A two-helix minibinder against a cyclic nucleotide-binding domain-containing protein

The starting design is a 66-residue minibinder that lays two helices against a largely helical face of its target, a cyclic nucleotide-binding domain-containing protein. All structures and binding outcomes here are computed estimates, and none has been tested by experiment.

Target sequence: MLLKDEVGMLQRVPLFSGIEPTKLKLLAFTSDRVSYSAGQILFRQGDEGDAAYVILSGSADILVDSDSGPIKVAELVPNSIVGEIAILCNSSRTATVRAASPVEALRIRKDHFLRLMKEFPEMTIEMVRVLADRLSHTTADLIDARSAK

Starting design: SLDEMLEQLRGDAAQLEQFLERYGPILERLADDEEGRREVDEALADFRRIAERADRADYEFLAENQ

Here is the predicted structure of the unmutated complex.
């Protein structure tokens, strides 16, 4: 995949929507392209957050540990970003991410991600929207699961 | 399970609260101009609405399991 295609994918990530193409080009250039086969783990719950990942192709599952084993709580599709919360909140990974198909992703190092956020503080507004949307989905799922009984 | 979904809901709420506490001062400074104020107000209004719904779901779950 060409660098200009990666920049186009990054522009479609809501978190990066206000960032100029030249800065996204630098971000993509300094980031790693990584590939996963179906079933492979991008990172595990409890790991130290050292990078964020943008899904370029394929799909992945977000899994959370439970008494009965890992439970799928969400799906990641192309243009999804994952792993950014651990970086921004300086915390461990709160979930495991597993490739559900062959996955190509752009791995953005923590220091590069934080530098971008310093240059574009408007990303904090988008991050509130991302976290609120996640809470909204989790709440709806709980309500729906209770109603299905 | 419903218990596991509730734990995920609580985790998501905690992450959002922690983010707002840590980055709240940046959001306040972004609201200094009219464009930033509108965007910040919209995001916070959405957050409040969603948080109230989540709190209600959590409360109703606790009441049902007593």
């Amino acid at each position: 995949m060409l660098l200009k295609d990666e920049v186009g994918m990054l522009q479609r990530v809501p978190l990066f929507s206000g960032i100029e193409p030249t800065k996204l080009k630098l971000l993509a250039f300094t980031s790693d392209r990584v590939s996963y086969s179906a079933g492979q783990i991008l990172f595990r719950q409890g790991d130290e957050g050292d990078a964020a990942y943008v899904i370029l192709s394929g799909s992945a599952d977000i899994l959370v540990d439970s008494d009965s084993g890992p439970i799928k709580v969400a799906e990641l599709v192309p243009n999804s970003i994952v792993g950014e919360i651990a970086i921004l909140c300086n915390s461990s990974r709160t979930a495991t991410v597993r490739a559900a198909s062959p996955v190509e992703a752009l791995r953005i190092r923590k220091d590069h991600f934080l530098r971008l956020m310093k240059e574009f503080p408007e990303m904090t507004i988008e991050m509130v929207r991302v976290l609120a949307d996640r809470l909204s989905h989790t709440t709806a799922d709980l309500i729906d699961a209770r109603s299905a009984k | 399970s419903l218990d596991e979904m509730l734990e995920q809901l609580r985790g998501d709420a905690a992450q959002l609260e922690q983010f707002l506490e840590r980055y709240g001062p940046i959001l306040e400074r972004l609201a200094d101009d009219e464009e930033g104020r509108r965007e910040v107000d919209e995001a916070l209004a959405d957050f409040r609405r969603i948080a109230e719904r989540a709190d209600r779901a959590d409360y109703e779950f606790l009441a049902e399991n007593q």

The binder's first helix runs along the target from R146 to P121, with binder F19 and Y23 reaching toward target L88. The second helix returns alongside it, from target I125 back to R146. Each round mutates the working design, the best binder so far, and is judged against it.

Round 1 makes L6I+E39M+A57W, and the variant is predicted to bind far more weakly. Originally, binder L6 grazes target L142, binder E39 lies against target I125, and binder A57 meets target I143. The variant has no reliable modeled placement. Tryptophan may be too large for an alanine's space, but the three mutations cannot be judged separately.

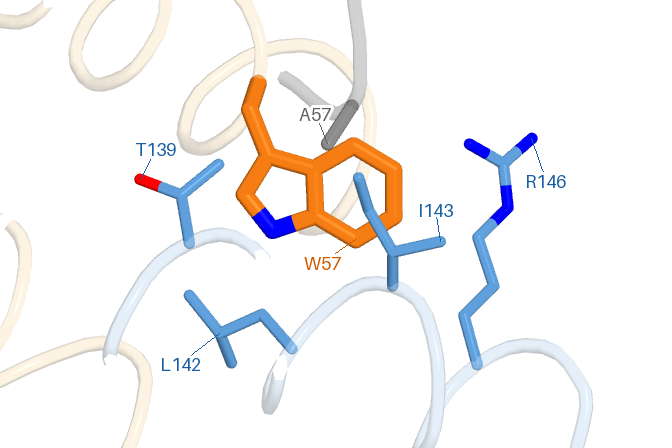
A57W near target T139, L142, I143 and R146, with the old side chain gray, the new one orange and target residues blue. Dashes in these pictures mark polar contacts in a single prediction; a bond that most other predictions lack is treated as absent in the text.

In round 2, L27R is predicted to weaken binding greatly. Binder L27, on the first helix, rests on target T124 and I125, and with arginine there the complex is uncertain. A charged group is probably a poor substitute for leucine against this mostly nonpolar patch.

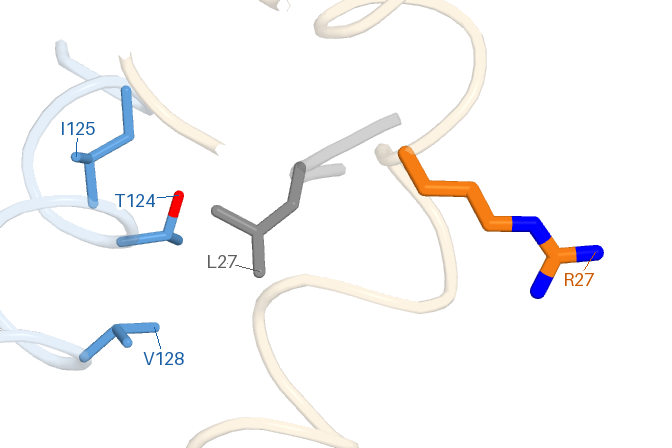
L27R overlaid on the earlier pose, near target T124, I125 and V128.

Round 3 tries D12Y, which is predicted to bind more weakly. Binder D12 contacts target R134 and L135 and hydrogen-bonds to target T138. Tyrosine touches the same residues without the hydrogen bond, and binder Q15 also loses its bond to target R134. The ring apparently does not make up for a short, polar carboxylate.

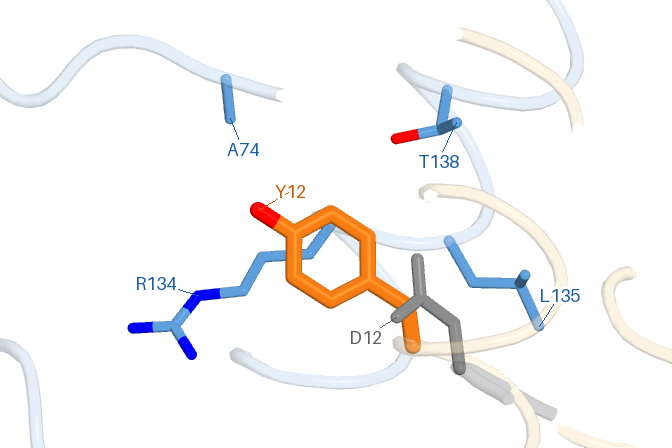
D12Y with target A74, R134, L135 and T138.

Weaker binding is also predicted for E39W in round 4. Tryptophan takes over the glutamate's contact with target I125, but neighboring binder V40 loses its own. Farther away, binder F61 gains contact with target R146 and binder E4 leaves target I71. The large ring may displace existing packing more than it adds to it.

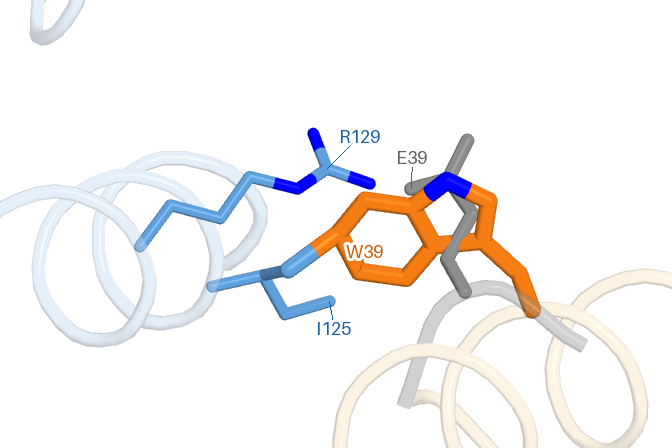
E39W beside target I125 and R129.

With F19R, in round 5, the binder is predicted to bind much more weakly. Binder F19 sits in a hydrophobic pocket lined by target L88, C89, M117, T124, M127, V128 and L131. No dependable arrangement emerges for the arginine variant, consistent with the high cost of burying a charge where a nonpolar ring fits.

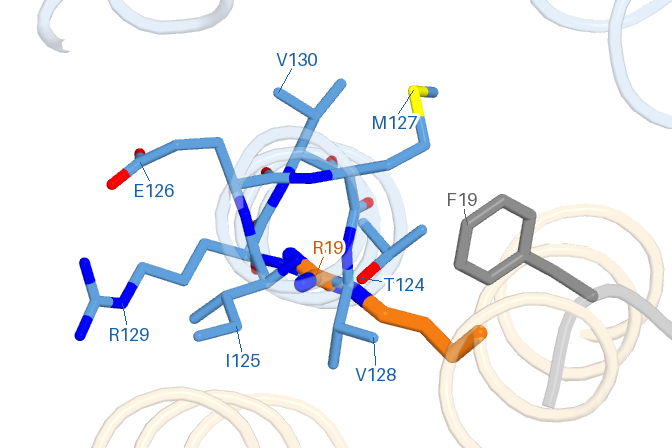
F19R overlaid on the earlier pose, with target residues T124 through V130.

Round 6 introduces L20N, and predicted binding falls sharply. Binder L20 only brushes target V128, yet the asparagine variant cannot be placed with confidence. Leucine may help hold the binder's helices together or support the adjacent F19, roles poorly suited to a polar residue with low helix propensity.

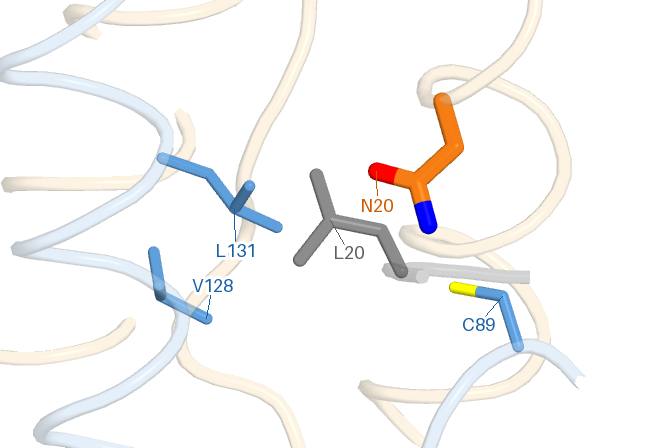
L20N overlaid on the earlier pose, near target C89, V128 and L131.

The E39F variant of round 7 is predicted to bind far more weakly. The glutamate's contact with target I125 gives way to an uncertain complex. Both aromatic replacements thus fare worse than glutamate, suggesting that this spot near target R129 prefers a flexible, acidic side chain. The contacts do not explain why phenylalanine costs more than tryptophan.

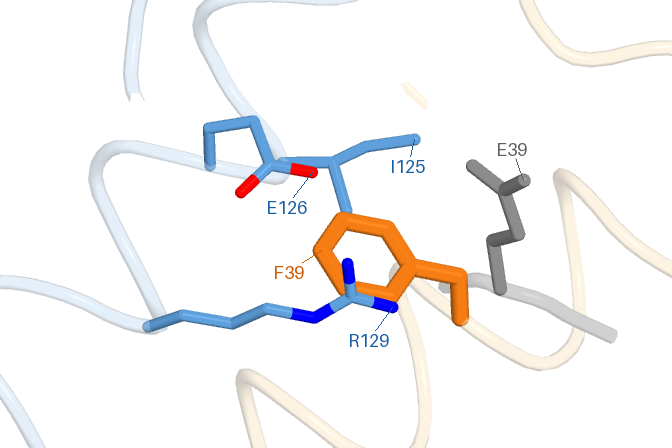
E39F overlaid on the earlier pose, near target I125, E126 and R129.

Round 8 makes A57G, with much weaker binding predicted. Binder A57 touches target I143 from the second helix, and the glycine variant finds no convincing position. Glycine removes the methyl group and makes the backbone more flexible, so both packing and helix stability may suffer.

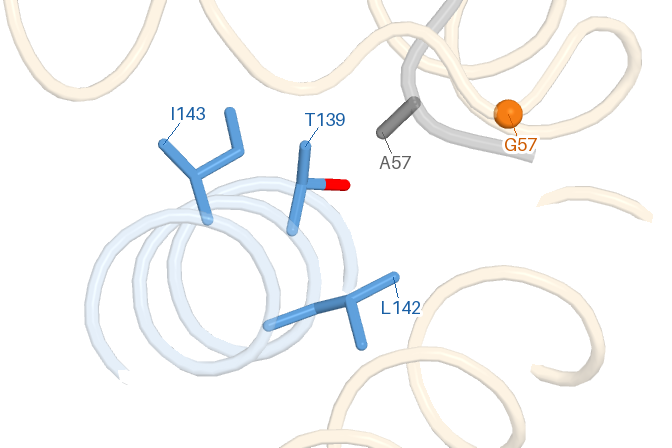
A57G overlaid on the earlier pose, near target T139, L142 and I143.

Round 9 combines E4A+D12Y+A14S and is predicted to bind more weakly. Alanine at binder position 4 keeps the contact with target I71 but gives up the hydrogen bond to target S66. D12Y again removes the bond to target T138, and binder Q15 again loses its bond to target R134. Binder position 14 has no consistent contact in either form. D12Y alone could account for the decline.

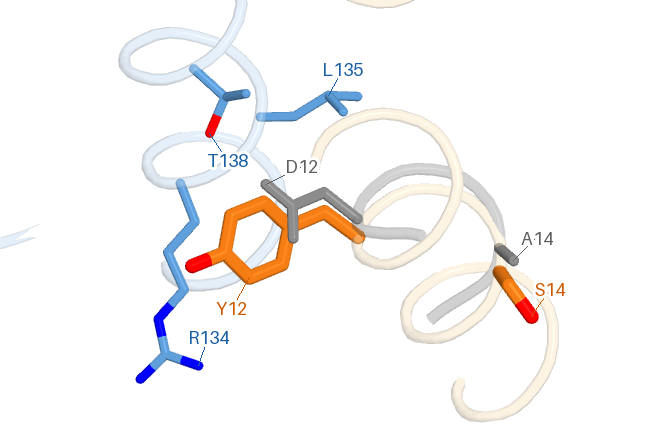
D12Y and A14S with target R134, L135 and T138.

For Q15S+A43I+A54S, in round 10, the prediction is far weaker binding. Beforehand, binder Q15 contacts target I85 and hydrogen-bonds to target R134, binder A43 lightly touches target I125, V128 and R129, and binder A54 meets target L135 and T139. The variant's placement is unreliable. Lost reach at 15, crowding at 43 and added polarity at 54 are all plausible causes.

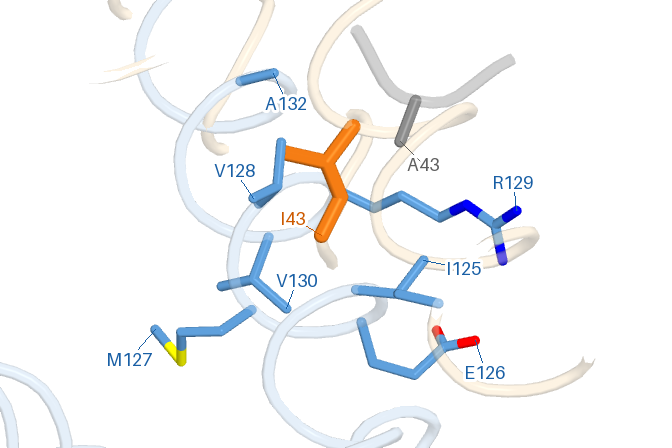
A43I overlaid on the earlier pose, with target I125 through V130 and A132.

Round 11 tests F61L, which is predicted to bind about as tightly as the working design. Binder F61 only skims target R146, whereas leucine settles against both target L142 and R146. Meanwhile binder E4 loses target I71 and binder F19 loses target M117. Gains and losses may cancel, and the mutation is not kept.

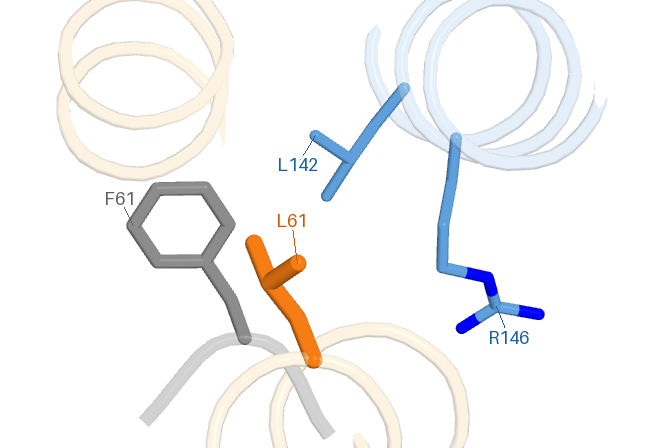
F61L beside target L142 and R146.

In round 12, E60R is predicted to bind much more weakly. Binder E60 forms a salt bridge with target R146, and the arginine variant yields no trustworthy complex. Reversing the charge probably turns an attraction into a repulsion at this end of the interface.

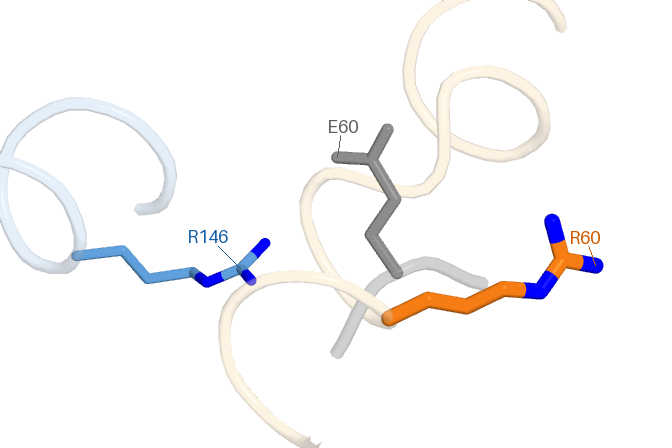
E60R overlaid on the earlier pose, near target R146.

Round 13 brings F19H+L20K+R22L, and binding is predicted to be far weaker. The mutations replace the ring in the hydrophobic pocket, the leucine near target V128, and an arginine that grazes target L88, C89 and N90. The new contacts cannot be assigned with confidence. The result agrees with the earlier polar replacements at binder positions 19 and 20, but says little about R22L itself.

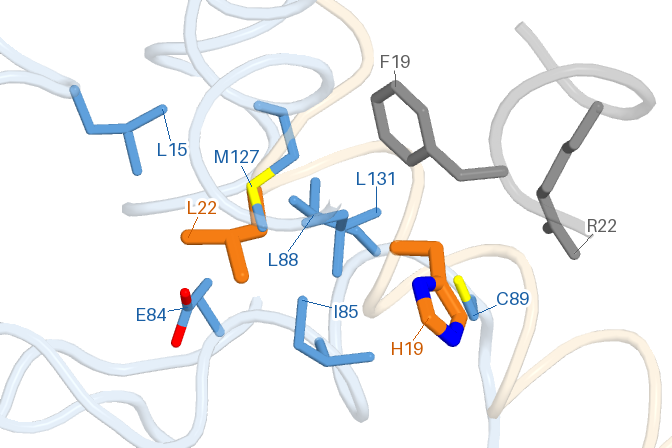
F19H and R22L overlaid on the earlier pose, with target residues including I85, L88, C89, M127 and L131.

Round 14 makes A13K, and the variant is predicted to bind more tightly. Lysine, like alanine, rests against target L135, which its hydrocarbon stem can cover while the charge stays exposed. Elsewhere, binder E4 leaves target I71 and hydrogen-bonds to the backbone of target D67, despite their like charges. Binder Q15 loses its bond to target R134, and binder Y23 loses target T124. These mixed changes do not explain the gain. A13K enters the working design.

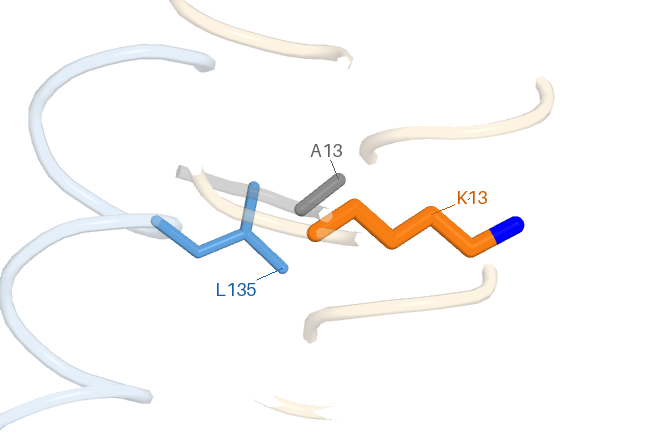
A13K beside target L135.

Predicted binding is essentially unchanged by A57V in round 15. Valine extends the alanine's contact with target I143 to target T139 and L142. Binder L6 gains target L142, and binder R53 moves from target I143 to T139. The site seems to accept a slightly larger nonpolar group without rewarding it, and alanine stays.

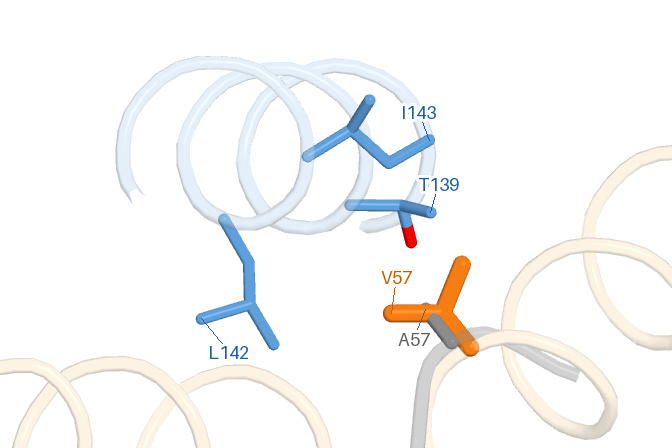
A57V with target T139, L142 and I143.

Round 16 tries I50A, for which tighter binding is predicted. Binder I50 contacts target A132, L135 and S136, and alanine keeps all but S136. Binder L20, Y23 and E39 now lie against target V128, T124 and I125, respectively. The smaller side chain may let both helices seat more closely. I50A joins A13K in the working design.

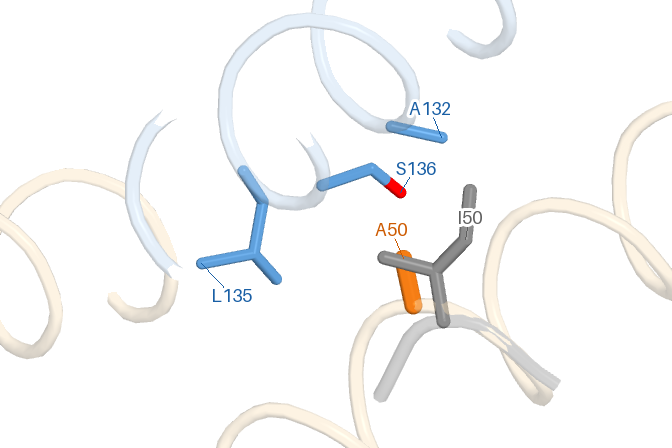
I50A with target A132, L135 and S136.

The round 17 variant, M5R+Q15E+F47Y, is predicted to bind more tightly. Arginine at binder position 5 keeps the methionine's contacts with target L142 and A145, though not with target D141. Glutamate at 15 stays against target I85 and adds a hydrogen bond to target T94. Tyrosine at 47, like phenylalanine, only brushes target V128 and A132. Binder R22 gains a hydrogen bond to the backbone of target L88, and binder E4 regains target I71. The new bonds may help, but no single mutation can be credited. All three are carried forward.

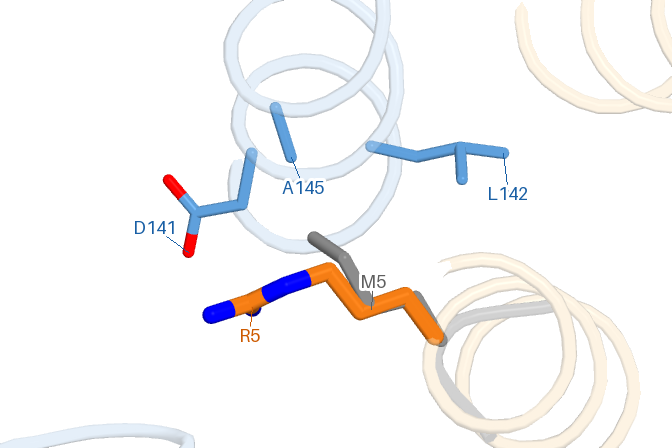
M5R with target D141, L142 and A145.

Round 18 makes L9A+L27H+R53K, which is predicted to bind far more weakly. At binder position 9, contact moves from target T139 to T138. Histidine at 27 loses the leucine's hold on target T124 and I125, and lysine at 53 leaves target T139 and only grazes target R146. The whole binder shifts, making new contacts through its L2 and A43 while its L16 loses target A132. Trouble at 27 would fit the L27R result, although the other mutations may contribute.

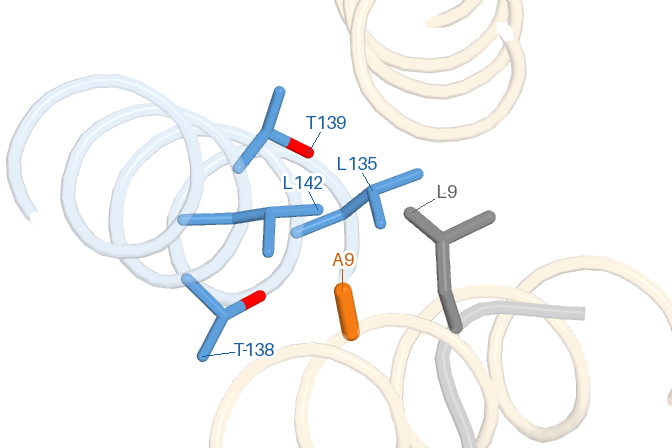
L9A with target L135, T138, T139 and L142.

The best design overall is that of round 17, carrying M5R+A13K+Q15E+F47Y+I50A. It has a confidently modeled interface and is predicted to bind far more tightly than the starting design.

Final design: SLDERLEQLRGDKAELEQFLERYGPILERLADDEEGRREVDEALADYRRAAERADRADYEFLAENQ

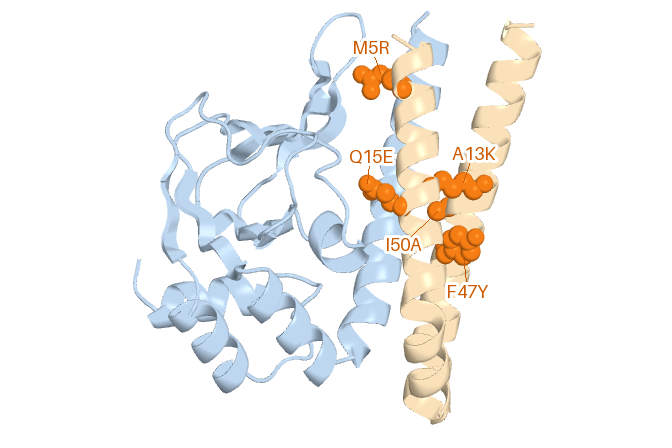
The final complex, with the target pale blue, the binder pale orange and side chains that differ from the start as orange spheres.

Against this target, the predictions favor a nonpolar core on the binder's first helix: F19 in the pocket around target L88, M127 and L131, L20 beside target V128, and L27 on target T124 and I125. Around that core they favor short, polar D12 bonding to target T138 and lysine at 13 beside target L135. Glutamate at 15 and arginine at 5 are supported only together with F47Y.

On the second helix, the predictions favor alanine over isoleucine at 50, facing target A132 and L135, and alanine or valine at 57, facing target I143. They also favor glutamate at 39 and an acidic presence near target R146, where binder E64 forms a salt bridge in the final model. The changes to avoid are polar or charged residues in the core, aromatic rings at binder positions 12 and 39, glycine at 57 and a positive charge at 60.